Side-chain preferences of a minibinder against the copper chaperone PCu(A)C

The site considered here, on the copper chaperone PCu(A)C from Flavobacteriaceae, posed a mixed chemical problem. Aromatic and aliphatic side chains lay beside a strand available for hydrogen bonding, with lysines and acidic residues around them. A binder had to cover the nonpolar surface while accommodating polar groups that are costly to remove from water. All structures and outcomes below were computed, and experiments might show something different.

Target sequence, possibly one domain of the protein: MTMKKTIATIILWIAFIGVSHAQEGTLFDYQIQKLDSVNYEMQFQLFNTANVQFIEVKFLEQGNELAMNVASLNQKKDGKFYLSCDGDEKMVSPGEMTMNFTHDFGMLQEHSVMVRLLDKDFNLIDSYQKVIEY

Starting minibinder, 80 residues: KYMWLAKDKDGNLYLLVSEDPEVSADSEFLVFKVTMGADGDITTKFVPADREIDLDLDEAEAVADGEEMVEAAKAYFNSQ

In the starting model, binder residues Lys1, Met3, Leu15, Val17 and Phe32 gathered around target Phe122, with Phe32 also reaching target Phe54 and Val70. Binder Phe46 lay along target Met68, Asn69 and Val70, and binder Leu30 also met Met68. Hydrogen bonds joined binder Thr44, Asp39 and Gly66 to target Ser72, Lys77 and Asp121, respectively. Each step was made from, and compared with, the incumbent, meaning the best design up to that point.

Step 1. Serine in place of Lys1, together with tyrosine in place of Asp41, ranked lower than the starting design. The binder's terminal lysine had rested against target Phe122, while Asp41, in strand 4, had grazed target Lys76 and Lys77. The variant could not be placed reliably, so its contacts were unknown. Losing either lysine's long aliphatic stem or a negative charge near the target lysines could have been responsible.

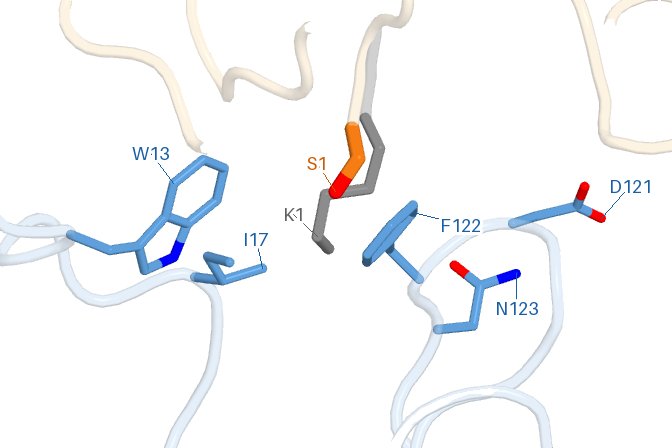
Serine (orange) in place of Lys1 (gray), with the variant laid onto the earlier pose and target residues including Trp13, Asp121 and Phe122 in blue. Only one of the repeated predictions is pictured each time, with dashes for its possible hydrogen bonds; only those that persist from model to model count as bonds in the text.

Step 2. Tyrosine in place of Phe29 left the ranking about where it was. Neither ring at this binder loop position held a lasting contact with the target, although the pose shifted. The added hydroxyl apparently found no partner, and the starting design was kept.

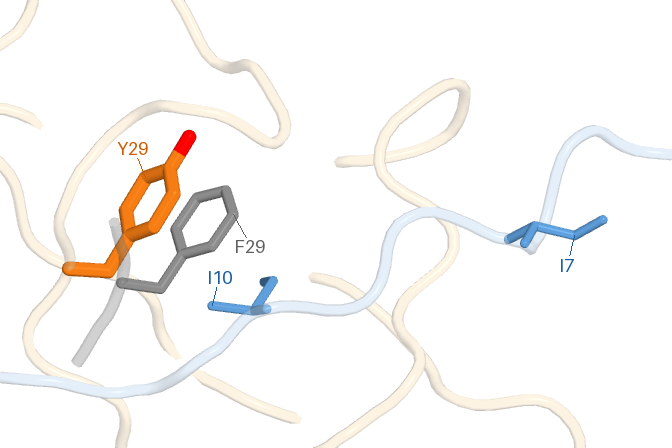
Tyrosine in place of Phe29, with target Ile7 and Ile10.

Step 3. Valine in place of Leu15 was expected to hurt. Leucine, in binder strand 2, had pressed against target Phe122, and the valine variant yielded no trustworthy pose. Valine is shorter and branches closer to the backbone, so it may have left a gap beside the target's ring.

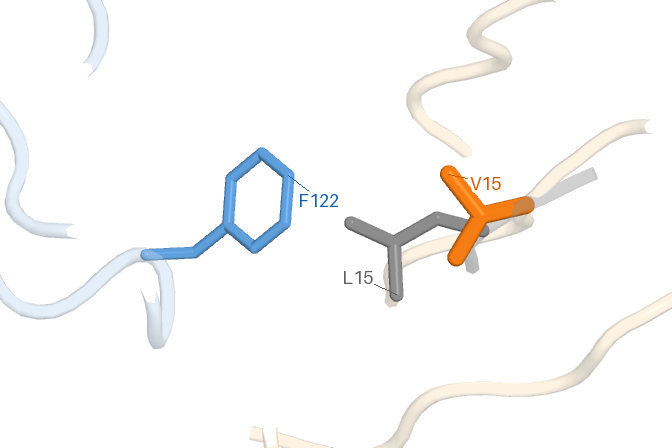
Valine in place of Leu15, with target Phe122.

Step 4. With lysine in place of Glu52, the design scored about level with the incumbent and was set aside. Neither residue engaged the target consistently from this binder loop, which probably explains why reversing the charge mattered little. The pose moved and the backbone hydrogen bond between binder Asp39 and target Lys77 disappeared, at no evident cost.

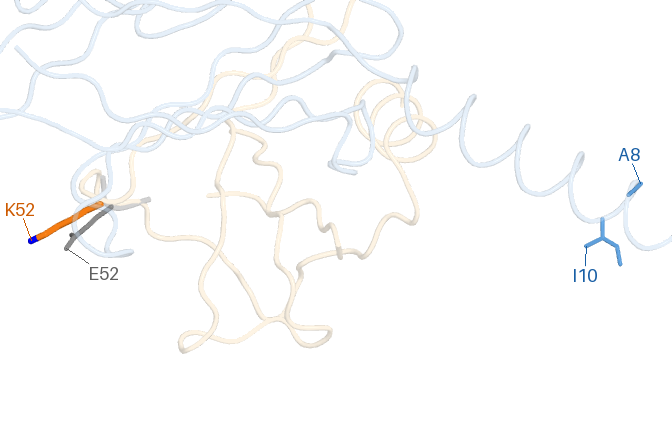
Lysine in place of Glu52, with target Ala8 and Ile10.

Step 5. Asparagine in place of Lys45 ranked far higher, and this variant became the incumbent. From binder strand 4, the lysine had only brushed target Ser72, Ser84, Asp86 and Gly87. Asparagine settled against Gly87 in an altered pose. Glycine leaves the backbone accessible, and a short neutral amide plausibly suited this target loop better than a long, flexible cation that had formed no salt bridge.

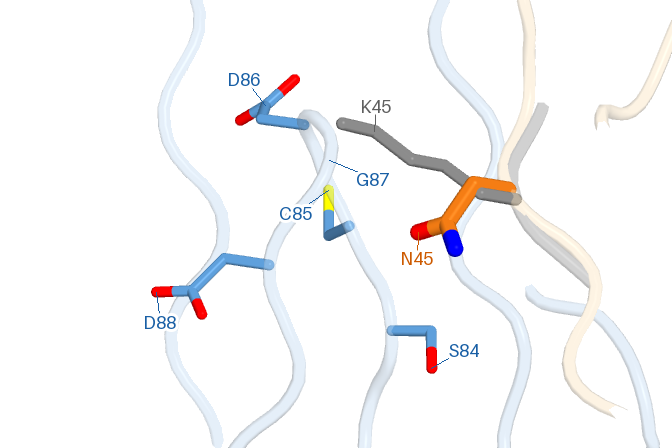
Asparagine in place of Lys45, with the target segment from Ser84 to Asp88.

Step 6. Aspartate in place of Glu67 scored above the incumbent and was carried forward with Asn45. The glutamate, in binder helix 1, had made only glancing contact with target Lys120 and Asp121. After a shift in pose, aspartate lay against Lys120 and formed a salt bridge with it. Since the charge was unchanged, the gain presumably came from how the shorter side chain fitted.

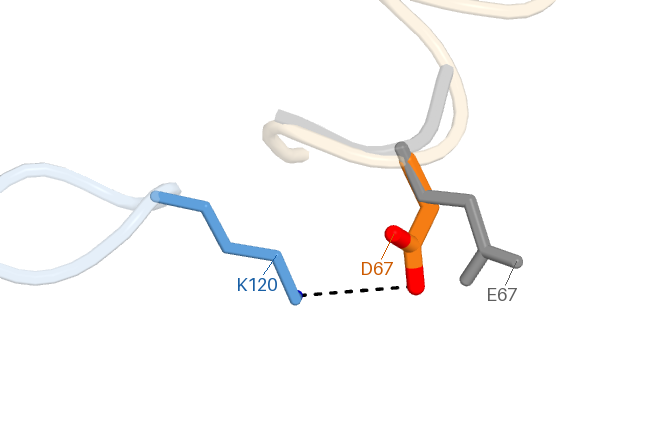
Aspartate in place of Glu67, with target Lys120.

Step 7. Tyrosine in place of Phe29, combined with aspartate in place of Gly37, ranked higher, and both mutations joined the incumbent. Neither original residue had held a stable target contact. Now Tyr29 leaned on target Ile10, and Asp37, in binder strand 3, formed a salt bridge with target Lys76. Binder Asp41 also gained contact with Lys76 and a salt bridge to target Lys77, while binder Leu30 reached target Phe122. Pairing acids with the adjacent lysines was a likely source of the gain, but tyrosine had been tried alone only in an earlier background, so the credit could not be divided.

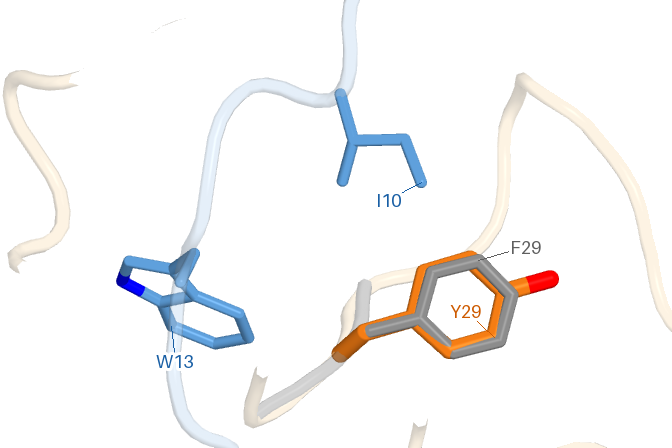
Tyrosine in place of Phe29, with the old binder laid onto the new pose and target Ile10 and Trp13 drawn.

Step 8. A variant with phenylalanine in place of Leu15 and glutamate in place of Phe32 scored far below the incumbent. Phe32, in binder strand 3, had fitted against target Phe54, Val70 and Phe122, whereas glutamate merely skimmed these and target Ser72. Phe15 retained little of leucine's contact with Phe122, and binder Met3 moved from that ring to target Asp121 as the pose changed. A carboxylate is poorly suited to a nonpolar patch, although the bulkier residue at position 15 may also have disturbed the cluster.

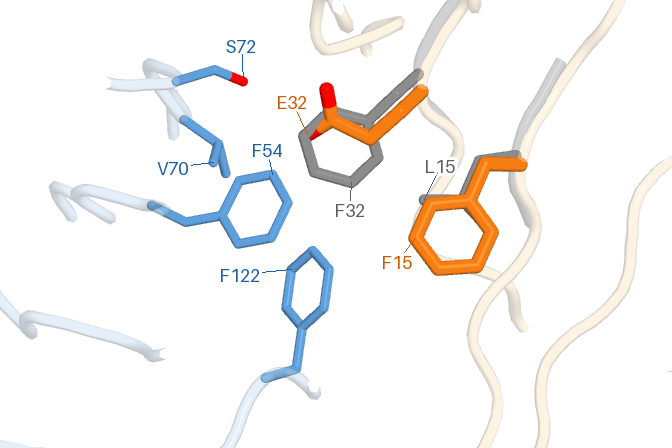
Glutamate in place of Phe32 and phenylalanine in place of Leu15, with target Phe54, Val70, Ser72 and Phe122.

Step 9. Isoleucine in place of Val31 made no appreciable difference, and valine stayed. In binder strand 3, valine had touched target Leu12; isoleucine had no regular partner, and binder Leu30 left target Phe122 in the shifted pose. Neither lost contact appeared essential.

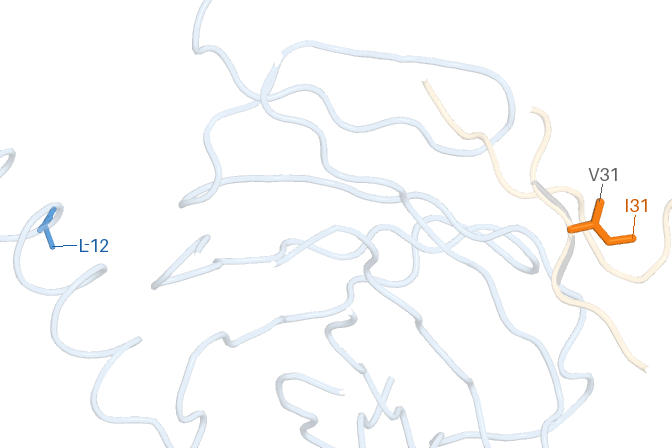
Isoleucine in place of Val31, with target Leu12.

Step 10. Proline in place of Ala49 was expected neither to help nor to hurt, and was not retained. This binder loop position lost its contact with target Leu12, while binder Leu30 gained one with target Met68. The loop seemed to tolerate proline's restricted backbone, perhaps with one small nonpolar contact offsetting the other.

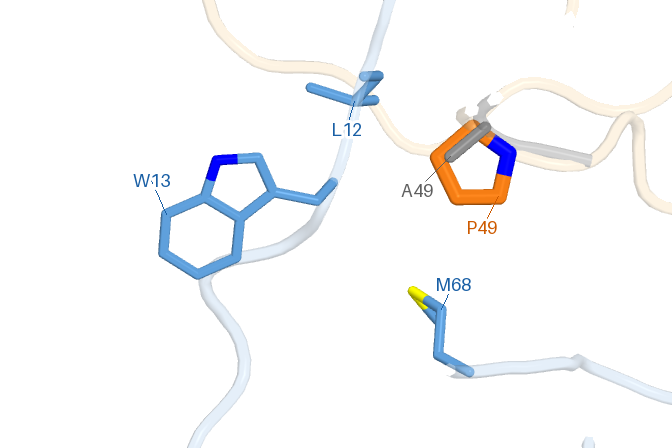
Proline in place of Ala49, with target Leu12, Trp13 and Met68.

Step 11. Threonine in place of Ala25 and glycine in place of Ala49 together ranked alongside the incumbent, which stood. Both sites were in binder loops, where Ala25 had just reached target Ala8 and Ala49 had sat against target Leu12. Neither replacement maintained a contact, suggesting that these methyl groups contributed little.

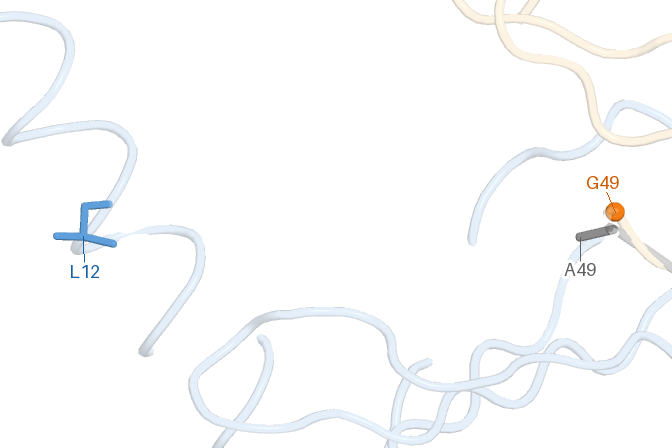
Glycine in place of Ala49, with target Leu12.

Step 12. Valine in place of Leu16, paired with methionine in place of Leu30, ranked far lower. In binder strand 2, position 16 gave up a marginal contact with target Ile10. In strand 3, Leu30 had spanned target Ile14 and Phe122, but methionine kept only the latter. The pose changed, and binder Asn45 lost its contact with target Ser84 and its hydrogen bond to the backbone of target Asp88. New hydrogen bonds from binder Tyr76 to target Gln53 and Asn74 did not compensate, nor did separating the like charges of binder Asp65 and target Asp121. Branched leucine may have seated the binder better than flexible methionine, though this step alone could not separate the mutations.

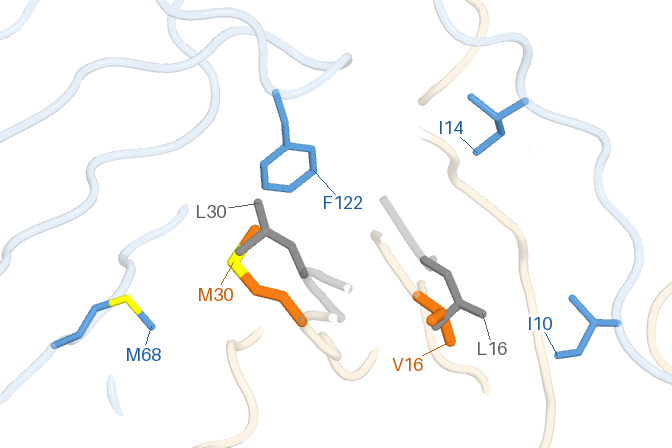
Methionine in place of Leu30 and valine in place of Leu16, with target Ile10, Ile14, Met68 and Phe122.

Step 13. For valine in place of Ile42, the ranking was essentially unchanged, and isoleucine was kept. Both residues, in binder strand 4, lay at the fringe of target Asn74, despite some movement of the pose. The methyl group that was removed probably did little at the interface.

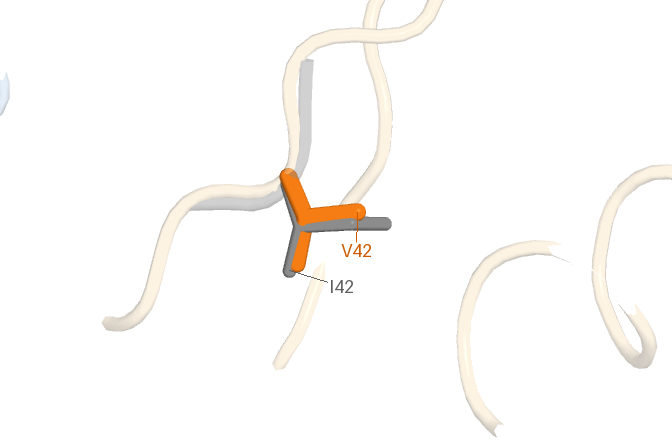
Valine in place of Ile42, with no target residue near enough to be drawn.

Step 14. Valine in place of Leu16, this time alone, scored on a par with the incumbent and was not adopted. The faint contact with target Ile10 again vanished, the pose shifted, and binder Leu30 parted from target Phe122. The large drop in step 12 therefore pointed to methionine at position 30, either by itself or in combination with this valine.

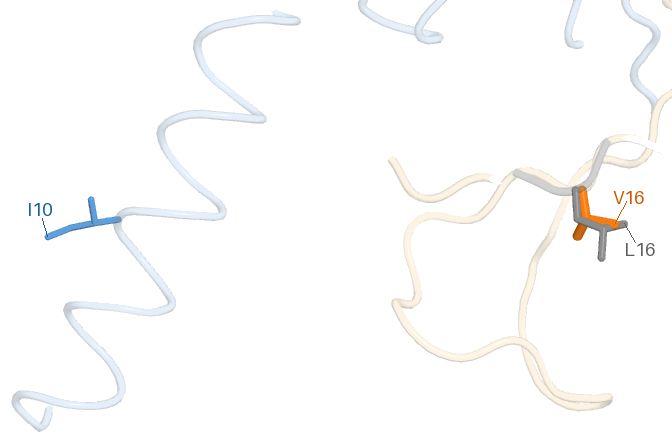
Valine in place of Leu16, with target Ile10.

Step 15. Introducing leucine in place of Thr43 and asparagine in place of Asp58 was expected to hurt. Thr43, in binder strand 4, had hydrogen-bonded to target Glu89; leucine, lacking a hydroxyl, only grazed target Asn74, Lys76 and Glu89. In a binder loop, Asn58 failed to keep aspartate's hydrogen bond to target Thr6. As the pose moved, binder Asp41 lost its contact with Lys76 and its salt bridge to target Lys77, and binder Asn45 left target Ser84. The thinner polar network probably explained the decline, with either mutation a possible cause.

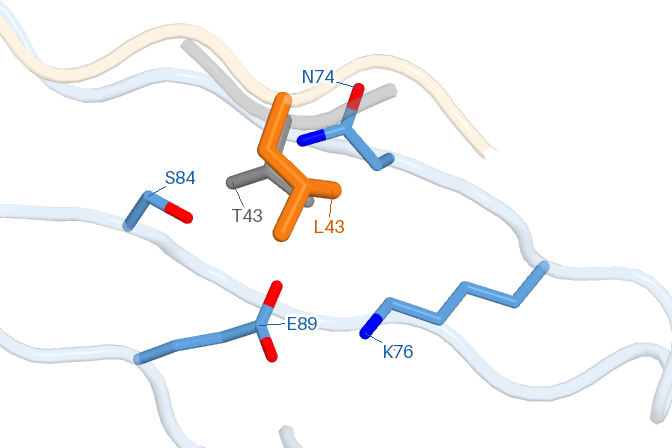
Leucine in place of Thr43, with target Asn74, Lys76, Ser84 and Glu89.

Step 16. Methionine in place of Ala49, with glutamine in place of Asp67, roughly tied with the incumbent and did not replace it. Binder position 49 exchanged target Leu12 for Met68. Neutral Gln67 lost the salt bridge to target Lys120, remaining only loosely near it and Asp121, and binder Leu30 lost target Phe122. The new methionine contact may have offset these losses, or the salt bridge may have mattered less in this background.

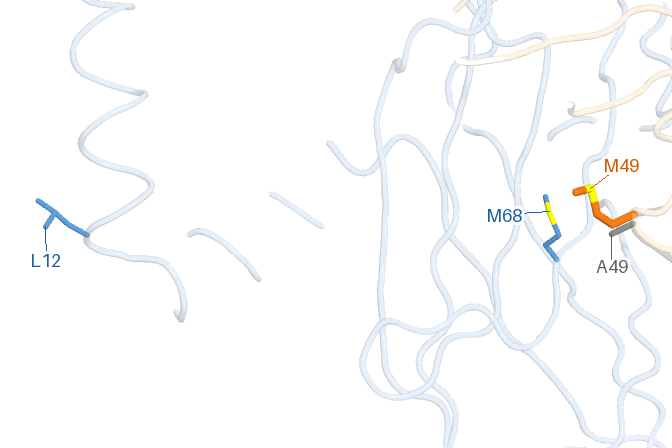
Methionine in place of Ala49, with target Leu12 and Met68.

Step 17. Tryptophan in place of Asp37 scored far below the incumbent. The salt bridge to target Lys76 was gone, and the indole found no lasting partner. In the altered pose, binder Thr43 lost its hydrogen bond to target Glu89, and binder Asn45 lost its hold on target Ser84 and the Asp88 backbone. Removing the charge, adding bulk, or both appeared to unsettle the neighbouring polar contacts.

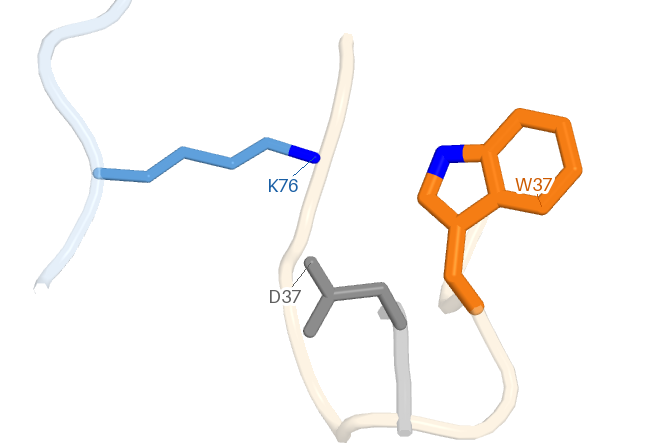
Tryptophan in place of Asp37, with target Lys76.

Step 18. Tyrosine in place of Leu55 ranked about the same, and leucine remained. From binder strand 5, leucine had rested on target Ile10, whereas tyrosine made no persistent contact. The pose shifted and binder Leu30 picked up target Met68, possibly balancing a modest loss.

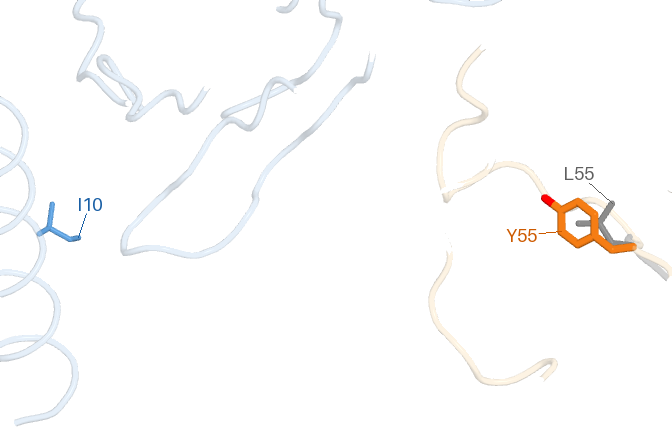
Tyrosine in place of Leu55, with target Ile10.

The best design overall was the incumbent from step 7, which ranked far higher than the start and had a confidently predicted interface. It carried tyrosine in place of Phe29, aspartate in place of Gly37, asparagine in place of Lys45 and aspartate in place of Glu67.

Final sequence: KYMWLAKDKDGNLYLLVSEDPEVSADSEYLVFKVTMDADGDITTNFVPADREIDLDLDEAEAVADGDEMVEAAKAYFNSQ

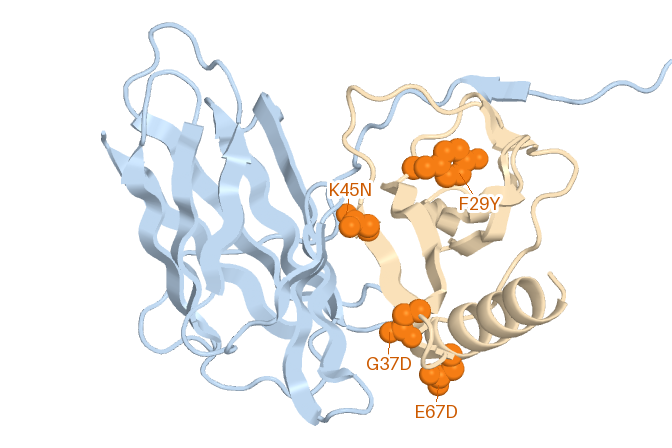
The whole final complex, with the target in pale blue, the binder in pale orange and the side chains that differ from the start as orange spheres.

Against this target, the predictions favored a nonpolar cluster around target Phe122, built from binder Met3, Leu15, Val17, Leu30 and Phe32, with Lys1 alongside. Aromatic residues at binder positions 32 and 46 covered the surface around target Val70, and binder Thr44 hydrogen-bonded to target Ser72, although positions 3, 17, 44 and 46 were never varied.

Around that cluster, the predictions favored short polar side chains with specific partners. The clearest case was binder Asn45, which in the final model hydrogen-bonded to the backbone of target Gly87 and Asp88. Aspartates at binder positions 37 and 41 matched target Lys76 and Lys77, and binder Thr43 offered a hydroxyl to target Glu89. Aspartate was preferred to glutamate at binder position 67, opposite target Lys120.

The predictions argued against valine at binder position 15 and tryptophan at 37. With less certainty, because the mutations came in pairs, they also argued against a charge at 32, methionine at 30 and loss of the polar contacts at 43 and 58. Binder positions 16, 25, 31, 42, 49, 52 and 55 tolerated the replacements tried but offered no gain, so the priority they left was to preserve the fit around target Phe122 and the polar contacts beside it.